The binder covers a helical stretch of the target and the strands and loop beside it, a surface that mixes small hydrophobic patches with charged side chains. The target is a DUF1330 domain-containing protein from Alphaproteobacteria, and the binder is a nanobody (VHH).

Target sequence: MPKGYWVAHIDVEDTERYKDYIAANAAPFAEYGARFLVRGGRKEVREGQMRSRTVVIEFKDFETAKACYDSVAYQDAKALRDPVSAGDMEIIEGYGG

Starting nanobody: QVQLVESGGGLVQPGGSLRLSCAASGFTIGDDAMTWVRQAPGKGPEWIAVITPNGIIFRTDSTKGRFTISRDNAKNTLYLQMTSLKPEDTALYYCAKIEIDGPPDDYRGPGTQVTVSS

In silico complex, binder last:
């Protein structure tokens, strides 16, 4: 099964309040088997424009990645981050085998 | 330098209770989200509970409300109150400071062993 991924680019506008979101997302991420591959790592933007912080999360498959995002637990967590961050986020499928 | 040191583990009979402590130094625990995680032999880490700087608590459903996270900011100490302990709760328990960036559980203590057996 090809893996599913969250790829996000985020500006964190209030670091202290963003920690509330980080704490809240622990439950849905554990339930859906989220695995961070990139979490605010060092980066250099070579072309185009990108928000300052990048996150890449791996899931078992594309449907699981979507199910995590659509879950009540994750949407509740997202409500904590929406007023204190700005981001672009996509769910994308990797290659098989 | 950030340090976390857990204590309060030990051997306990099924149905018993334990309170684990996590003494923090090098930072103020009330300023960060703090979590308890356990790891049983041969298994991956299992997240148990988290408390936010504002005191909001999130808990795993797998312990069915038997475990309660709390903190005492004056003592810079995090707690896990465990009740109705079962053999399946046997694990190494550790606390961790939750970071926004970097690897998960990067700032954790060495853990305290909880063994539930007759």
């Amino acid at each position: 099964m090809p893996k599913g991924y969250w790829v996000a680019h985020i500006d964190v506008e209030d670091t202290e309040r963003y920690k509330d979101y980080i704490a809240a997302n622990a439950a849905p991420f554990a339930e859906y088997g989220a695995r961070f591959l990139v979490r605010g790592g060092r980066k250099e933007v070579r072309e185009g424009q990108m928000r300052s912080r990048t996150v890449v999360i791996e899931f078992k498959d594309f449907e699981t990645a979507k199910a995590c995002y659509d879950s009540v637990a994750y949407q509740d967590a997202k409500a904590l981050r929406d007023p204190v961050s700005a981001g672009d986020m996509e769910i994308i499928e990797g290659y098989g085998g | 330098q950030v340090q976390l040191v857990e204590s309060g583990g030990g051997l306990v009979q099924p149905g018993g209770s334990l309170r684990l402590s996590c003494a923090a130094s090098g930072f103020t625990i009330g300023d960060d989200a703090m979590t308890w995680v356990r790891q049983a032999p041969g298994k991956g880490p299992e997240w148990i509970a988290v408390i936010t700087p504002n005191g909001i608590i999130f808990r795993t459903d797998s312990t069915k409300g038997r475990f309660t996270i709390s903190r005492d900011n004056a003592k810079n100490t995090l707690y896990l109150q465990m009740t109705s302990l079962k053999p399946e709760d046997t694990a190494l328990y550790y606390c961790a400071k939750i970071e926004i960036d970097g690897p998960p559980d990067d700032y954790r203590g060495p853990g305290t062993q909880v063994t539930v057996s007759s």

All structures are models, and every effect on binding is computed from them rather than measured. Numbering runs sequentially along each chain, not by an antibody scheme. Each trial mutates the baseline, the best design so far, and is compared with it.

What happens when the binder takes D32->S in CDR1 and N54->R in CDR2, given that D32 forms a salt bridge with target K19 and N54 hydrogen-bonds to target R17 and D20? The pair is predicted to be tolerated, and the baseline stays. S32 has no steady contact, while R54 pairs with D20 and lies against the like-charged R17. Gains and losses may cancel.

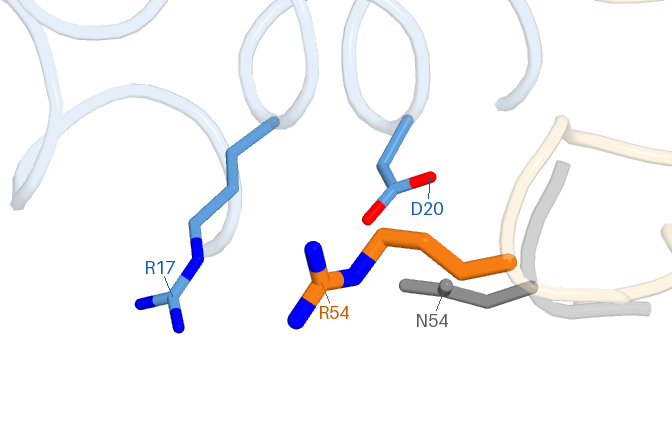
N54->R is shown near target R17 and D20, with the old side chain gray, the new one orange and target residues blue. The close-ups each come from a single predicted structure, whose polar contacts are dashed; the text follows the consensus of the predictions, so the two can differ.

How does I56->L fare, at a CDR2 position with no steady target contact? It ranks about the same and is not kept. Binder L56 and T52 now meet target D20, but N54 loses its hydrogen bond to target R17, perhaps an even trade.

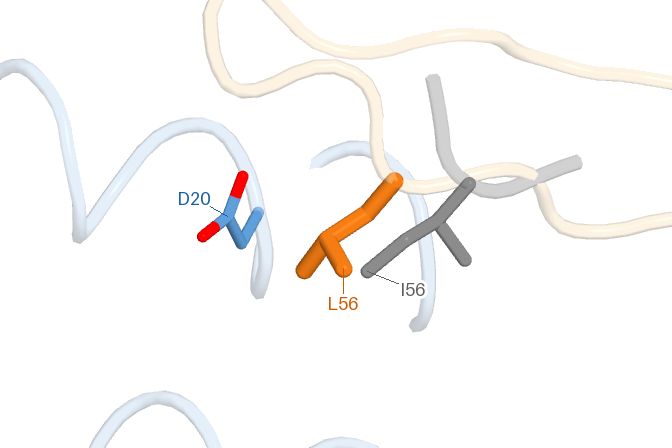
I56->L is shown beside target D20.

In CDR3, D101 rests on target G40 and forms a salt bridge with target R53, while P103 grazes target R39. What do D101->H and P103->D do together? Predicted affinity is lower, and the model cannot place the binder reliably. Losing the salt bridge is a plausible cause, though either mutation could be responsible.

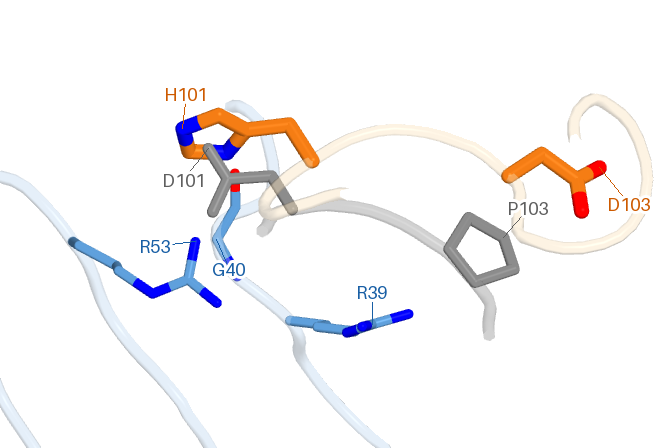
D101->H and P103->D appear with target R39, G40 and R53.

What of T52->N with P104->D, when T52 in CDR2 brushes target D20 and A23 and P104 in CDR3 sits on target F36? This variant is far less likely to bind, by the model, and has no dependable pose. A carboxylate may suit the aromatic F36 poorly, but the two effects cannot be separated.

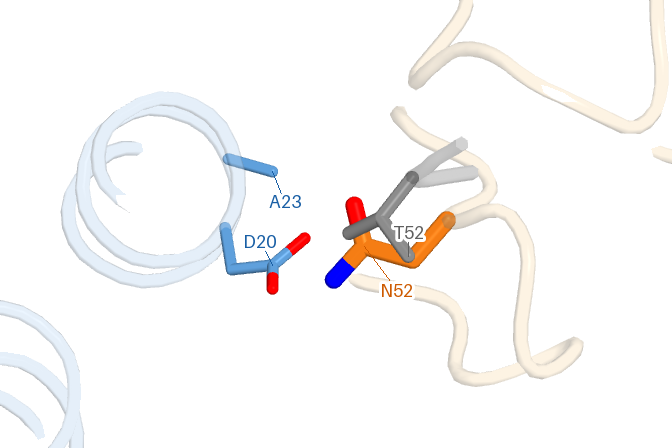
T52->N is drawn with target D20 and A23.

Does E99->Q matter, where the CDR3 backbone hydrogen-bonds to target R39? Predicted affinity is essentially unchanged, and E99 stays. Q99 makes the same bond, which presumably has no need of a charged side chain.

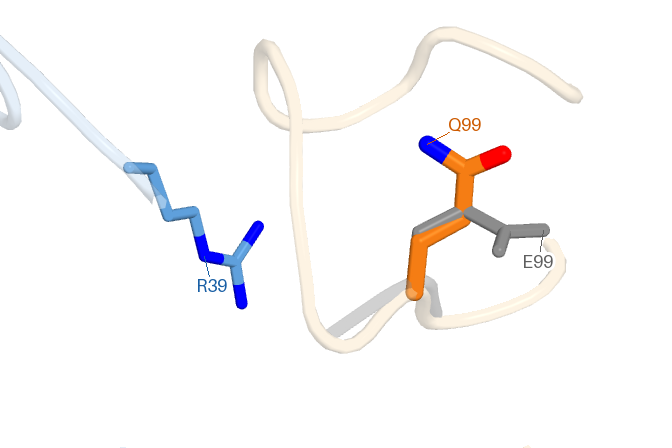
E99->Q is shown with target R39.

How does V50->T affect a CDR2 residue that lies against target A23? It is predicted to be tolerated but is not adopted. Threonine, close to valine in shape, keeps the contact, although binder N54 loses its bond to target R17.

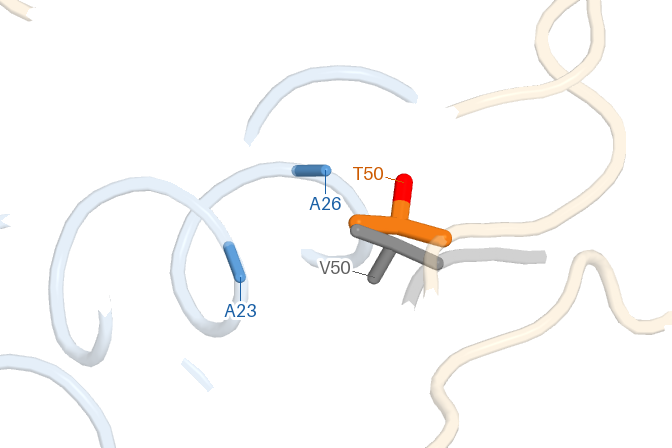
V50->T appears beside target A23 and A26.

What follows from A33->I in CDR1, where alanine only just reaches target K19 and A23? The variant is expected to be a much stronger binder and becomes the baseline. I33 presses against target K19 and I22, so the larger hydrophobic side chain probably fills spare room. That apparently outweighs the lost contacts of binder D32, N54 and I98 with target K19, R17 and I22, respectively.

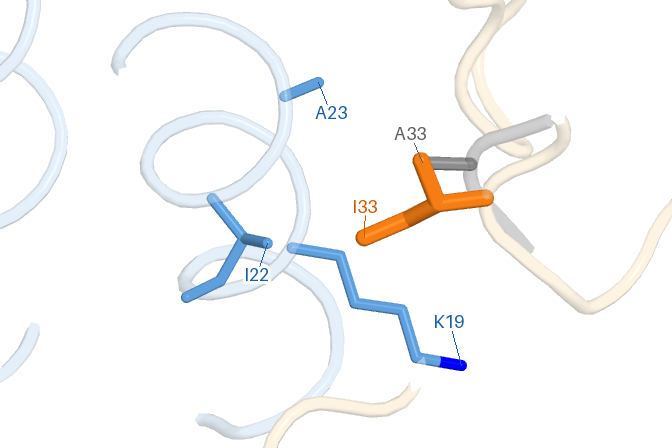
A33->I is shown with target K19, I22 and A23.

In CDR3, I100 lies against target Y18 and K19 and makes backbone hydrogen bonds to target R39 and R53, while G102 bonds backbone to backbone with R39. What do I100->Q and G102->Y bring? Together they are predicted to be damaging. Q100 touches target I22 and keeps the R53 bond, but both positions lose their bonds to R39, and binder P104 leaves target F36. The loop seems to sit less snugly, through either mutation or both.

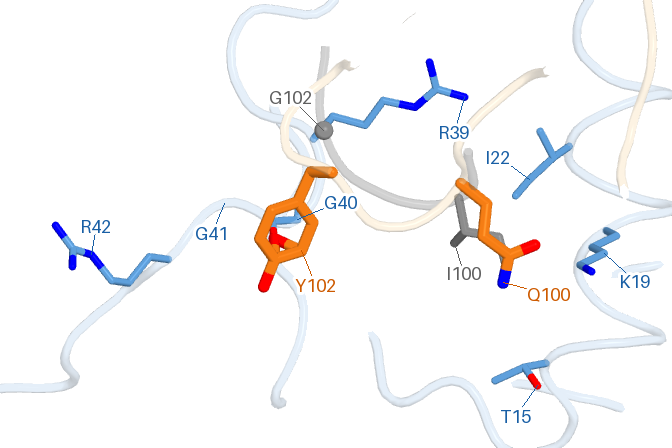
I100->Q and G102->Y appear among target residues including K19, I22 and R39.

How does T52->Y fare alone, with threonine lightly touching target K19, D20 and A23? It ranks far lower, and no reliable binding pose emerges. The ring is probably too large for the space against the helix.

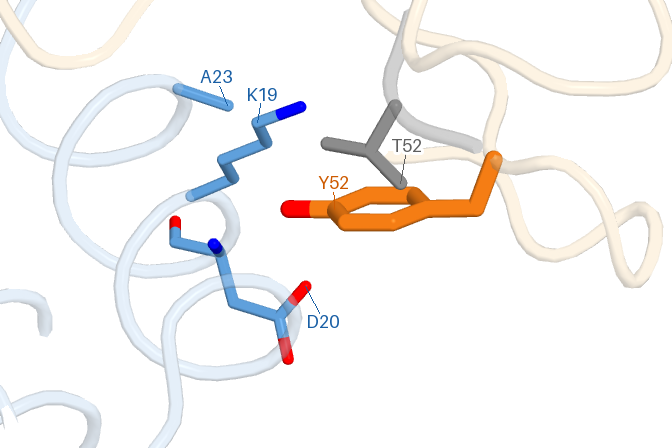
T52->Y is drawn with target K19, D20 and A23.

What does D101->P do to the CDR3 position that meets target G40 and pairs with target R53? It is predicted to be severely damaging. The model finds no convincing pose; proline removes the charge and may also distort the loop.

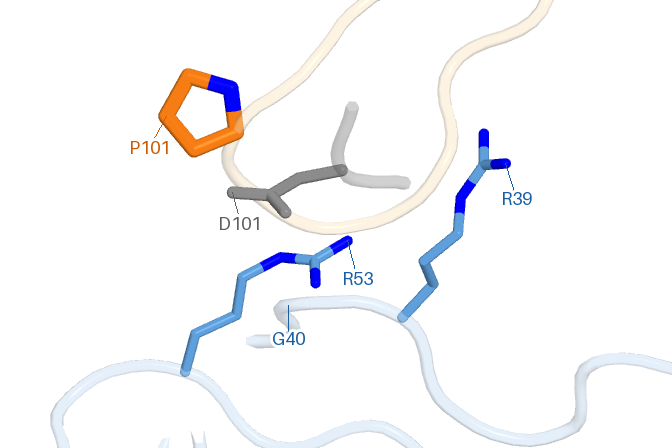
D101->P, laid onto the earlier design's pose, is shown with target R39, G40 and R53.

What about N54->R by itself, now that N54 hydrogen-bonds only to target D20? Predicted affinity is higher, and R54 joins the baseline. It forms a salt bridge with D20 and lies along target E16 and R17, which likely outweighs repulsion from R17. In the first trial, D32->S or the absence of I33 may have masked this benefit.

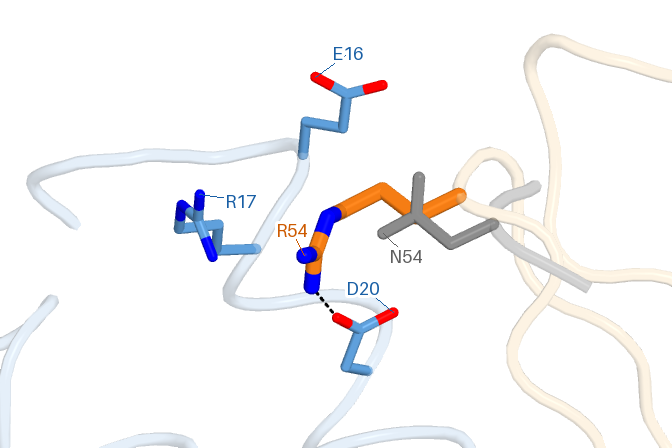
N54->R appears with target E16, R17 and D20.

Binder T52 now touches and hydrogen-bonds to target D20, and P104 still sits on target F36. What is the effect of T52->S with P104->L? The pair is predicted to be advantageous, and both are carried forward. S52 keeps the D20 contacts, while L104 spans target F36 and R39. Binder I33 gains target A23, and R54 leaves target E16. Leucine's reach or serine's smaller size could help, but neither is tested alone.

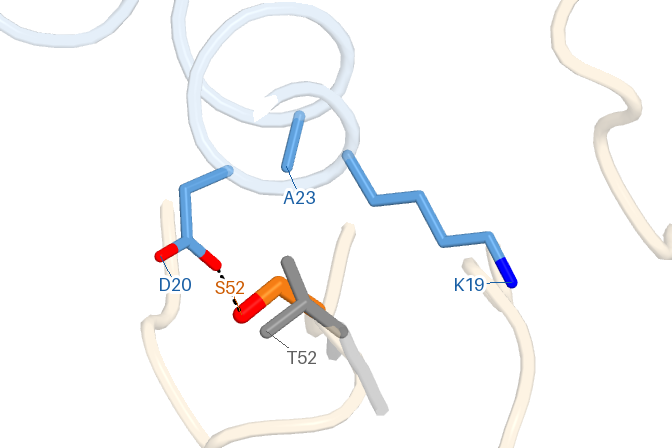
T52->S is shown beside target K19, D20 and A23.

Does D105->L change anything, at a CDR3 position without a lasting target contact? The variant ranks level with the baseline, which keeps D105. Leucine finds no steady partner either, suggesting that this position lies outside the interface.

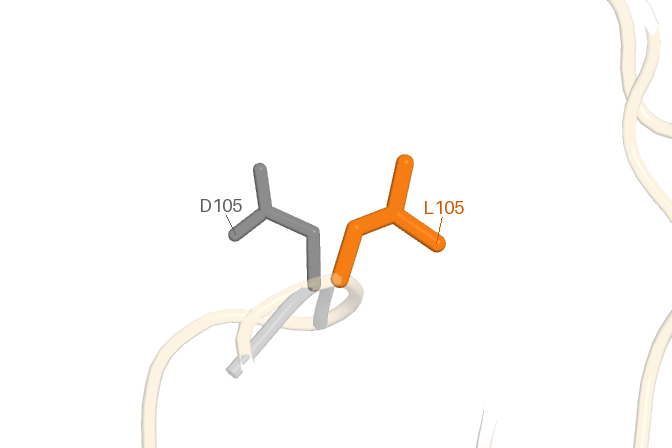
D105->L is shown with no target residue close enough to draw.

What if R54->K accompanies L104->D, when R54 engages target R17 and D20 and L104 covers target F36 and R39? The result is expected to be a weaker binder. K54 keeps the salt bridge but stops resting on R17, D104 only skims R39, and binder I56 loses its contact with D20. Reduced packing at either site could explain the drop.

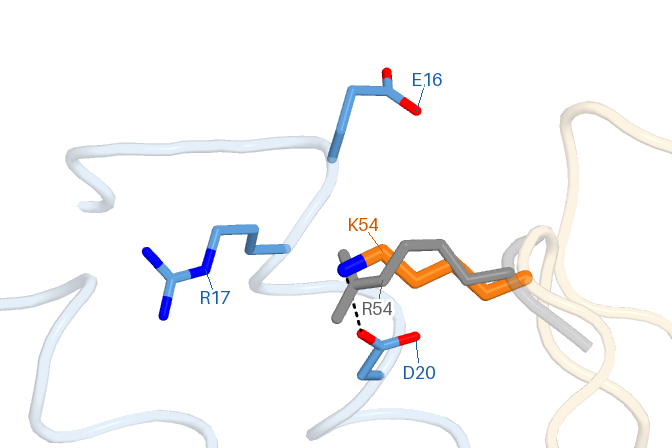
R54->K is drawn with target E16, R17 and D20.

How do S52->Y and P53->I fare in CDR2, where S52 bonds to target D20 and P53 leans on target K19? Predicted affinity is far lower. Y52 contacts target K19, D20 and A23, but I53 has no steady partner. Other contacts rearrange, with the binder's framework W47 leaving target A26 and A27. The tyrosine may be displacing the binder, consistent with its earlier trial, though I53 could contribute.

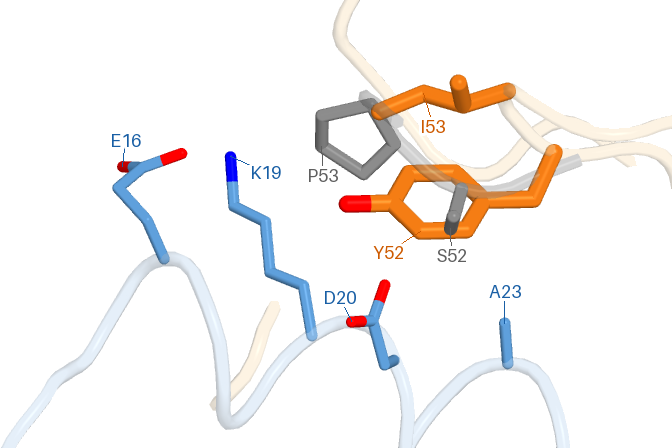
S52->Y and P53->I appear with target E16, K19, D20 and A23.

What happens when R54->G removes the side chain that rests on target R17 and pairs with target D20? The design is less likely to bind, by the model. A backbone hydrogen bond replaces the salt bridge, and binder I33 and W47 lose helix contacts while D32 and I56 gain some. The arginine appears to help hold CDR2 in position.

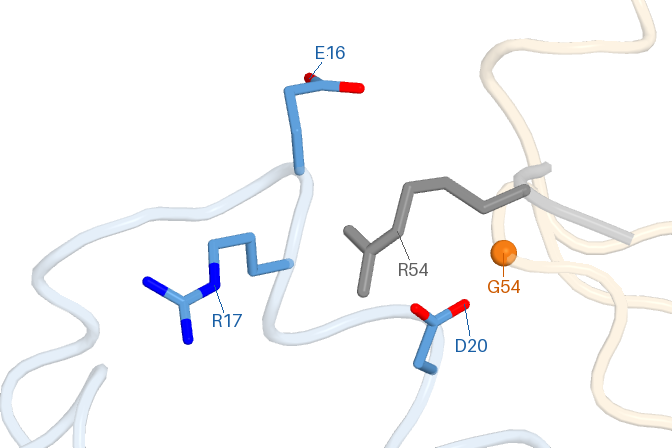
R54->G is shown near target E16, R17 and D20.

How does D101->G compare, replacing the aspartate that contacts target G40 and R53? It ranks far lower. Glycine scarcely reaches the target, and binder I100 and G102 each lose a backbone bond to target R39. Since histidine, proline and glycine variants all fall behind, the salt bridge likely anchors this loop.

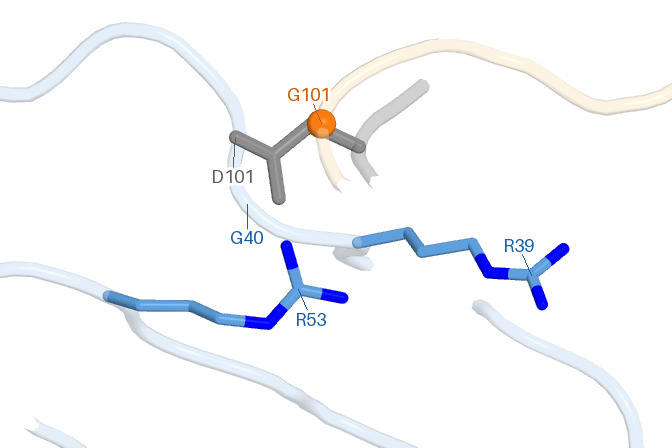
D101->G appears with target R39, G40 and R53.

What does E99->D do, shortening a CDR3 residue whose backbone bonds to target R39? It is predicted to be tolerated, and the baseline stands. The bond persists, again suggesting a mainly backbone role, although binder I100 loses contact with target Y18.

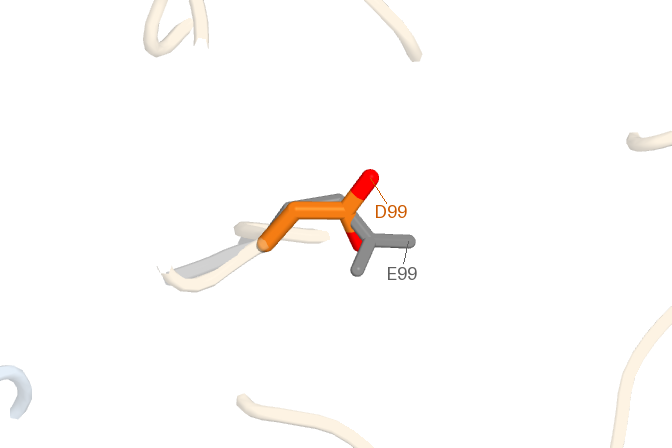
E99->D is shown with no target residue near enough to draw.

The best design overall carries A33->I, T52->S, N54->R and P104->L. Its interface is modelled with confidence, and its predicted affinity is far higher than that of the start.

Final nanobody: QVQLVESGGGLVQPGGSLRLSCAASGFTIGDDIMTWVRQAPGKGPEWIAVISPRGIIFRTDSTKGRFTISRDNAKNTLYLQMTSLKPEDTALYYCAKIEIDGPLDDYRGPGTQVTVSS

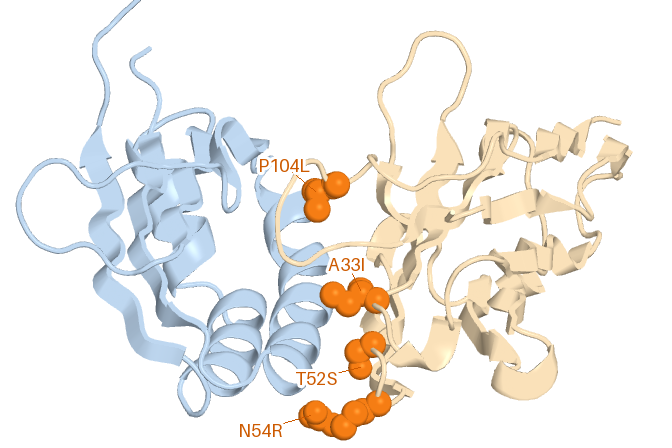
The final complex shows the target in pale blue, the binder in pale orange and the side chains changed from the start as orange spheres.

Against the target's helix, the predictions favor a hydrophobic isoleucine at binder position 33 to cover target K19, I22 and A23, with a small hydroxyl side chain at 52 and arginine at 54 to engage target D20. Binder W47, V50 and F58 cover the nearby alanines. In CDR3, they favor aspartate at 101 for target R53, keeping I100 and G102 with their backbone bonds to target R39, and a nonpolar residue such as leucine at 104 over target F36, though the evidence at 100, 102 and 104 comes from paired mutations. Binder positions 50, 56, 99 and 105 accept the changes tried without gain. The predictions argue against a bulky ring at 52, glycine at 54, replacing D101 and, less certainly, a negative charge at 104.